# Editing a minibinder against a KANL3/Tex30 hydrolase-like domain

The binder covers an exposed β-strand edge, the helices on either side and nearby loops of a bacterial KANL3/Tex30 alpha/beta hydrolase-like domain-containing protein. An 80-residue minibinder lays its own strand along that edge, with helices flanking it. All structures and binding outcomes here come from computation, not experiment.

Target: MGKARKVRDEVLLALETPVLFVQGTRDRLCPLETLGEVRARMSAPNELFVVETGDHSLQVTKTHTKQTGVTQAESDAAVLAAIEAFLAQAAE

Starting binder: QSLFEFLLELVESGIFIDIMILPKDEDVLEEYLEAVRAAKEMIEENIEDFEDEEYISSLEGSERILEMLIERLKKRRERQ

Here is the predicted structure of the unmutated complex.
């Protein structure tokens, strides 16, 4: 589990069903750049919902809340709405 | 391949994605939540092999979102 971890992406590359990723912009465990590289190589349709200032647990910063008015609860609700929209769209 | 097996393969591959959703029904989301909890327990039991608390807190974040999603979908179903 070192800091220079290699991405083992075979499972994602084999996926053929649509997928939604939810990712924070401050996530150190799976940076958006790393995920973006895998997504570009996937054959499955894939969408990304980005949580601005979200960390690895999708917690937003107090500075973000102060600057935008978006609370943690509101950020979580947006994530849930994105997931519900994806599930409704995929059911078609 | 179940969502549980798919999640375990991702964990074994060293990919820690905040949340990944596949087009599945509500019952599979509960399996996903249980897989997240099992992964957290595995890391806690082997904490010396995982020096970084961020793995546990990442899974706690996933758990938080999945719990809220499942509850929200159950309430919508009960109201229909």

Every edit is to the binder. Each variant is built on and compared with the current lead, initially the starting design.

## F16D

F16D is predicted to be neutral and is not retained. This loop position trades packing against target L29 for a salt bridge with target R5, and the two may roughly offset.

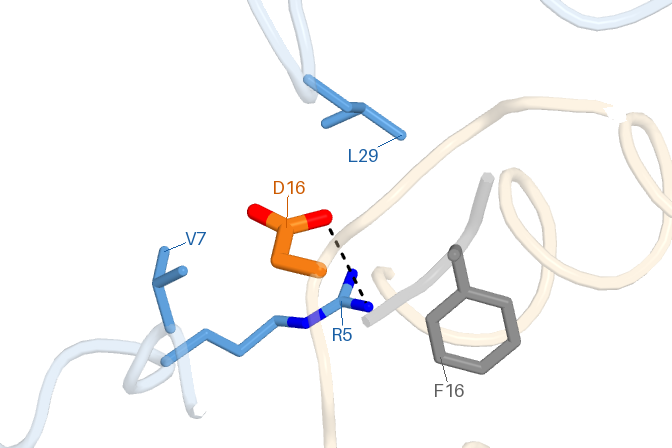
F16D near target R5, V7 and L29, with the old binder overlaid on the new pose (old side chain gray, new orange, target blue). In every panel, a dashed line is a polar contact in that particular model; some don't hold up in repeat predictions, and the text doesn't count them.

## F6I + I17D + R76N

Together, F6I + I17D + R76N are predicted to be harmless, and the lead stands. Binder position 6 largely withdraws from target V11 and L15, position 17 leaves target F21 and L35, and position 76 loses its salt bridge to target E84. The pose shifts, bringing binder F16 onto target L12 and L35, which may compensate.

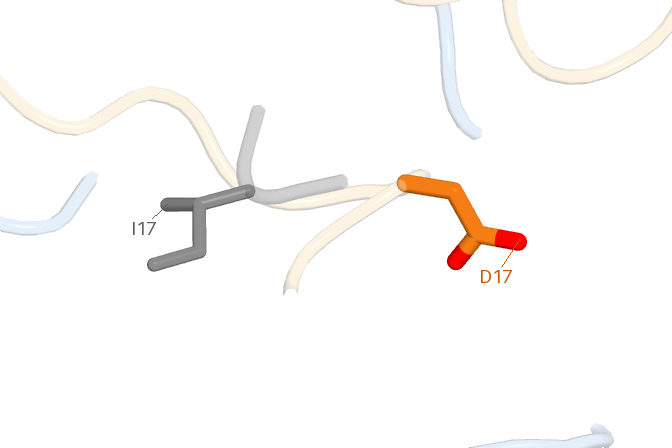
I17D with the old binder overlaid on the new pose; no target residue is near enough to draw.

## R64F

R64F underperforms in silico and is dropped. In the binder's fourth helix, arginine forms a salt bridge with target D76 and a hydrogen bond to the backbone of target S57. Phenylalanine can do neither and only grazes the aspartate.

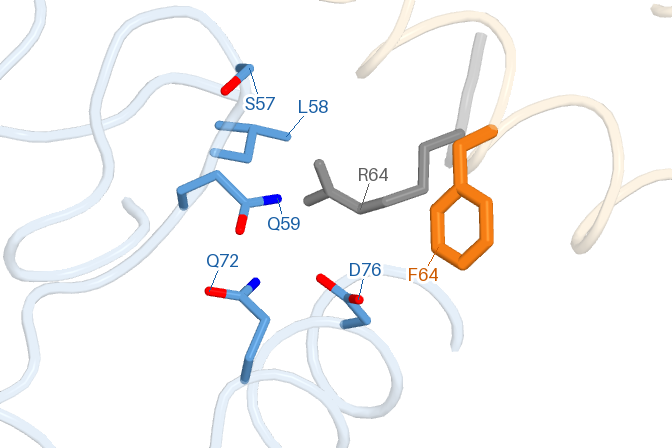
R64F near target S57, L58, Q59 and D76.

## F16A + I19M + L73Q

The predicted effect of F16A + I19M + L73Q is neutral, so none is kept. Binder A16 still touches target L29, while Q73 has little contact with target E84. In the binder's strand, M19 preserves the backbone bond to target V22, and its packing moves from target V22 and L58 to L58 and I83.

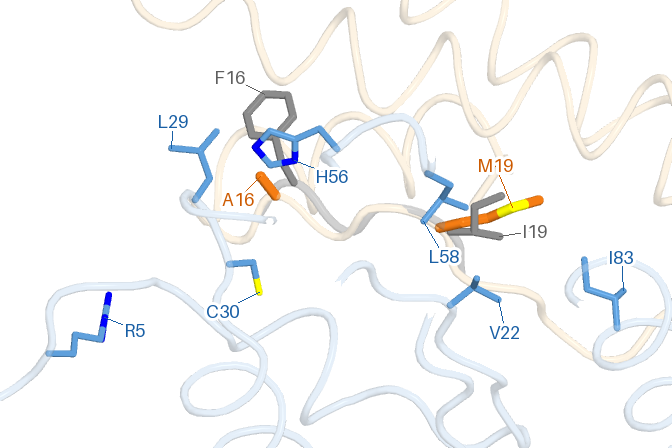
I19M and F16A near target V22, L29, L58 and I83.

## D18S

D18S is predicted to be beneficial and becomes the current lead. The aspartate, in the loop preceding the binder's strand, sits close to the like-charged target D27. Serine hydrogen-bonds to that residue instead, plausibly turning repulsion into attraction. The strand also rearranges, and binder I19 loses its backbone bond to target V22.

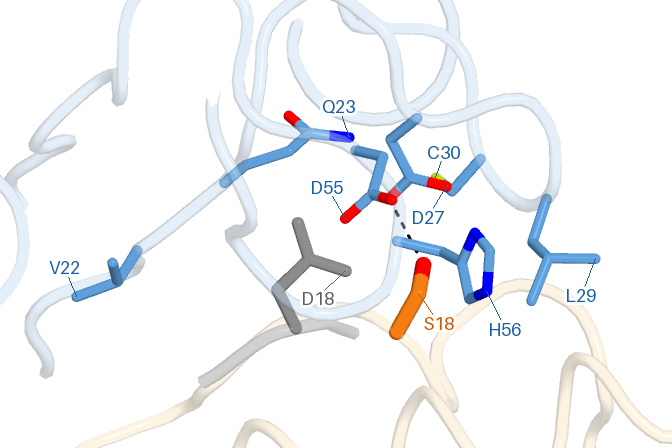
D18S near target Q23, D27, L29 and H56.

## R64V

R64V is predicted to be deleterious and is discarded. Valine makes no lasting target contact, forfeiting the bonds to target D76 and the S57 backbone. Together with R64F, this suggests the site needs a long, positively charged hydrogen-bond donor.

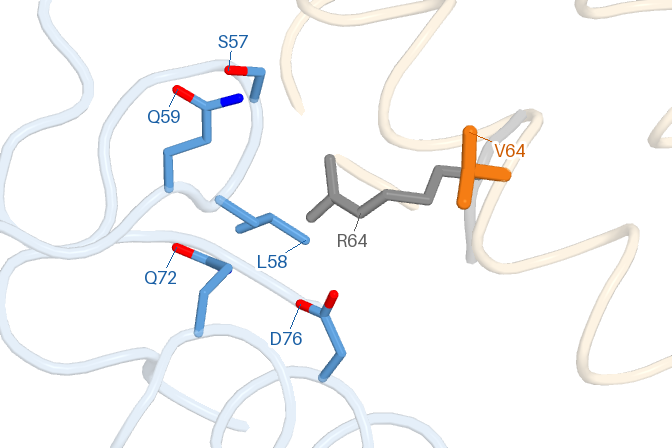
R64V near target S57, L58, Q59 and D76.

## I17P + I19F + L22Q

The variant I17P + I19F + L22Q outperforms in silico, and all three edits carry forward. Binder position 17, previously just brushing target L29, now rests against target F21 and C30. Binder F19 regains the backbone bond to target V22 and lies against V22 and I83, leaving the isoleucine's site by target F21 and L35. Binder Q22 gives up leucine's contacts with target L20 and I83 but hydrogen-bonds to target T17. The strand appears to change register, and this comparison cannot credit any single edit.

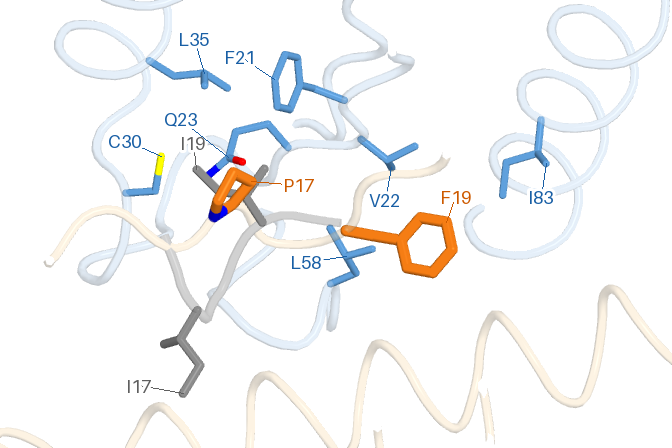
I19F and I17P near target F21, V22, C30 and I83.

## F19M + I21V + S57D

F19M + I21V + S57D is predicted to be harmful and is not adopted. Both strand positions keep their backbone bonds, but binder M19 no longer packs against target V22, nor V21 against target L20. In the fourth helix, binder D57 loses serine's hydrogen bond to target H56. Any of these losses could contribute.

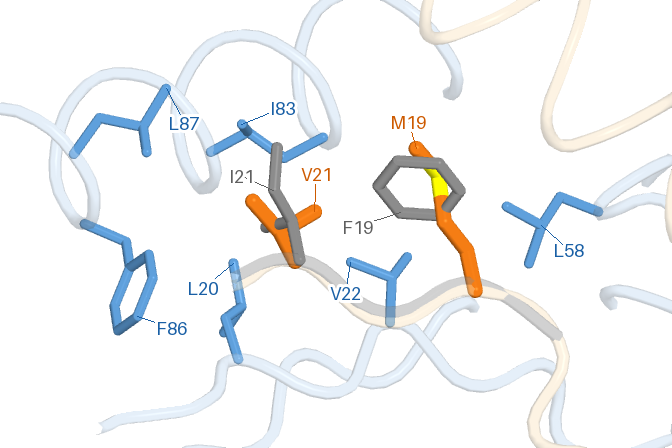
I21V and F19M near target L20, V22, I83 and F86.

## S58M

With S58M, the binder underperforms in silico, leaving the lead unchanged. This fourth-helix serine hydrogen-bonds to the backbone of target H56. Methionine still touches the histidine but lacks a hydroxyl, which likely explains the decline.

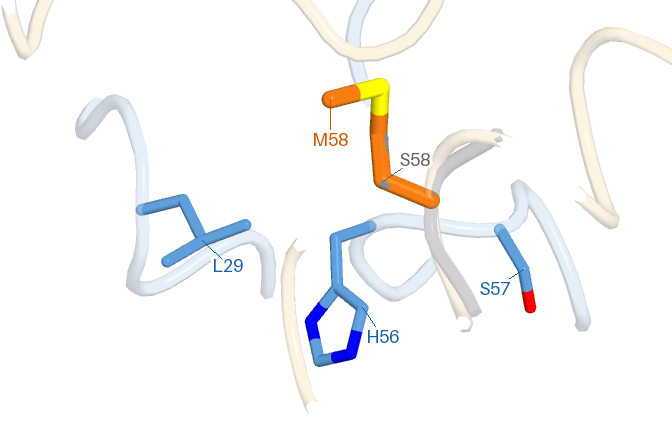
S58M near target L29, H56 and S57.

## S18Y

S18Y is predicted to be strongly deleterious and is set aside. In the current lead, binder S18 hydrogen-bonds to target Q23, D27 and the G24 backbone. Tyrosine keeps a backbone bond to target Q23 but loses the rest, reaching toward target H56 and S57. The ring is probably too large for this polar niche.

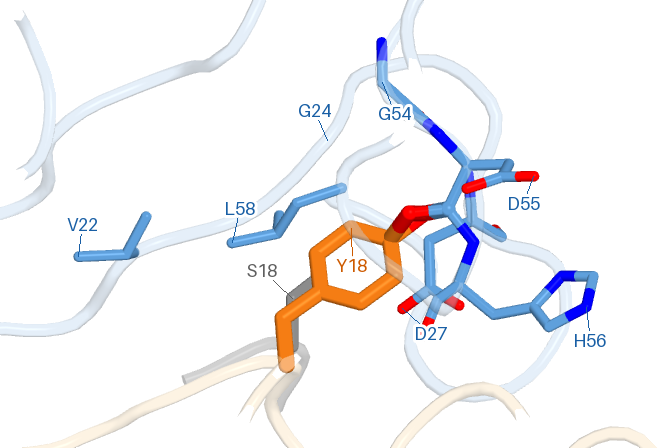
S18Y near target G24, D27, H56 and L58.

## P17S

P17S underperforms by a wide margin in silico, so proline stays. Serine loses the packing against target F21 and C30, and neighboring binder S18 loses a hydrogen bond to target Q23. Proline's rigid ring may both fill the site and position the loop. That dependence seems specific to this lead, since the earlier variant containing I17D was predicted to be neutral.

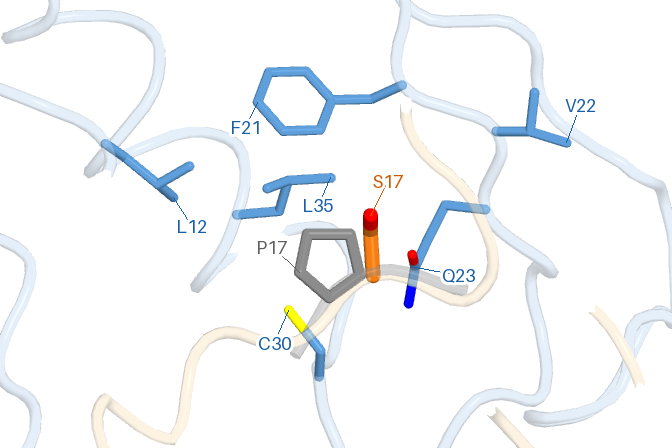
P17S near target F21, Q23, C30 and L35.

## R72G

R72G is predicted to be harmless but is not retained. Glycine removes this fourth-helix residue's packing against target L80 and its salt bridge with target E84. Binder R76 also pairs with that glutamate, which may make R72 dispensable.

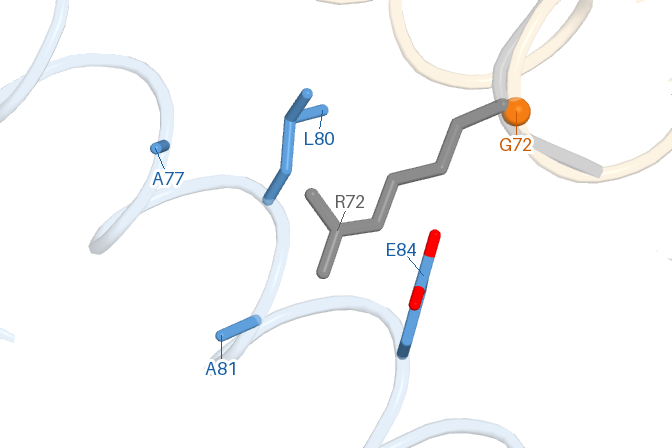
R72G near target A77, L80, A81 and E84.

## F19M

On its own, F19M is predicted to be harmful, and phenylalanine stays. Methionine keeps the backbone bond to target V22 and contact with target I83, but loses side-chain packing against V22. The ring probably fills this space better. This edit could account for the decline of F19M + I21V + S57D, leaving the other two unresolved.

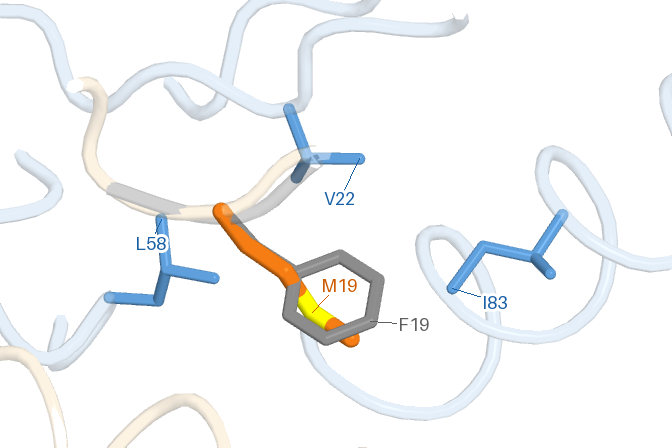
F19M near target V22, L58 and I83.

## L10K

L10K underperforms in silico and is dropped. Leucine in the binder's first helix covers target V11 and L12, whereas lysine reaches only V11. A charged side chain likely suits this nonpolar patch poorly.

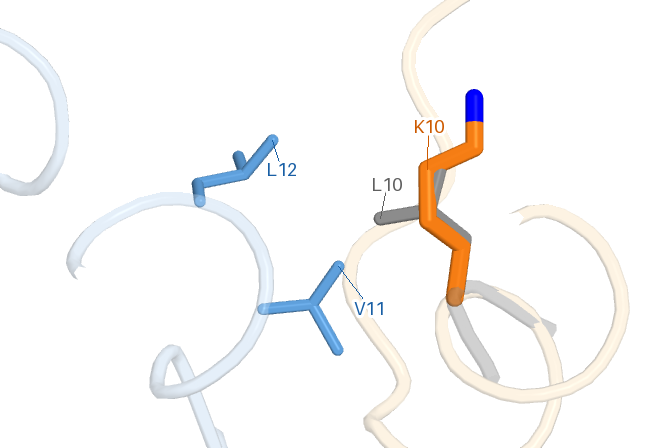
L10K near target V11 and L12.

## E54L

E54L is predicted to be helpful and joins the current lead. Glutamate in the fourth helix forms a salt bridge with target R28 while touching target L29 and H56. Leucine gives up the bridge and packs against all three. Nonpolar contact, perhaps including the arginine's aliphatic stem, appears to be worth more here than the charge pair.

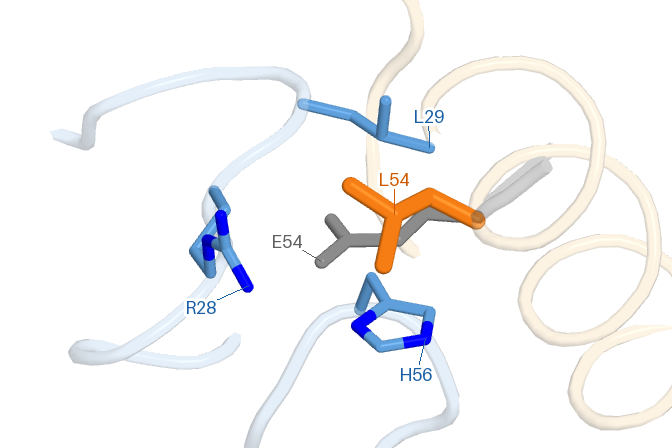
E54L near target R28, L29 and H56.

## P23G

The prediction for P23G is neutral, and the lead is unchanged. At the start of the binder's second helix, proline lies against target P18, F86 and A90. Glycine replaces that packing with a backbone hydrogen bond to target P18, while binder K24 gains contacts with target P18 and F86, possibly balancing the loss.

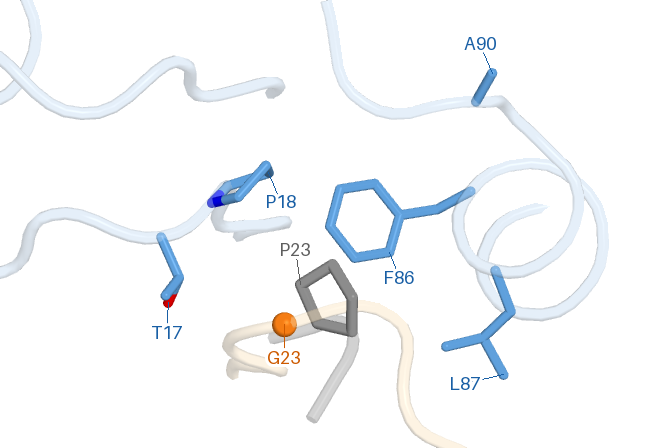
P23G near target P18, F86 and A90.

## Final design

The best design carries I17P + D18S + I19F + L22Q + E54L. It far outperforms the starting binder in silico, with a confidently predicted interface.

Final binder: QSLFEFLLELVESGIFPSFMIQPKDEDVLEEYLEAVRAAKEMIEENIEDFEDELYISSLEGSERILEMLIERLKKRRERQ

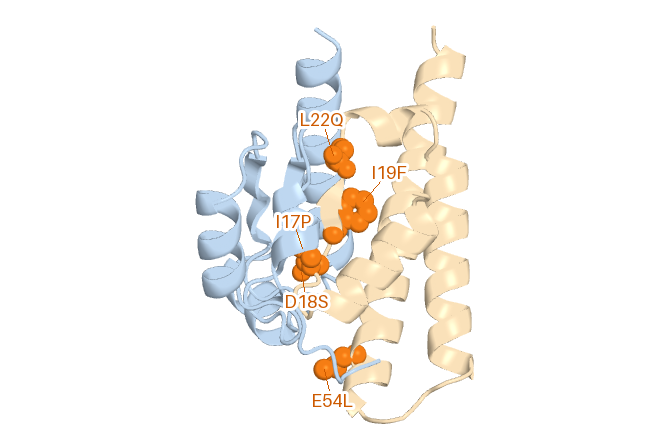
The final complex, with the target pale blue, the binder pale orange and side chains that differ from the start as orange spheres.

## What the predictions favor

The modelled interface centers on binder positions 19 and 21 pairing with the backbone of target V22 and L20. In this arrangement, the predictions favor phenylalanine over methionine at binder 19, proline at 17 against target F21, and a small, uncharged hydrogen-bonding residue at 18 beside target Q23 and D27.

On the binder's helices, they favor leucine at 10 over target V11 and L12, and leucine at 54 against target R28, L29 and H56. Polar anchors also matter: serine at binder 58 for the target H56 backbone, and arginine at 64 for target D76. Binder positions 23 and 72, and 16 in the starting design, appear more tolerant.

The predictions argue against an acidic or bulky residue at binder 18, serine in place of proline at 17, lysine at 10, and nonpolar replacements at 58 or 64.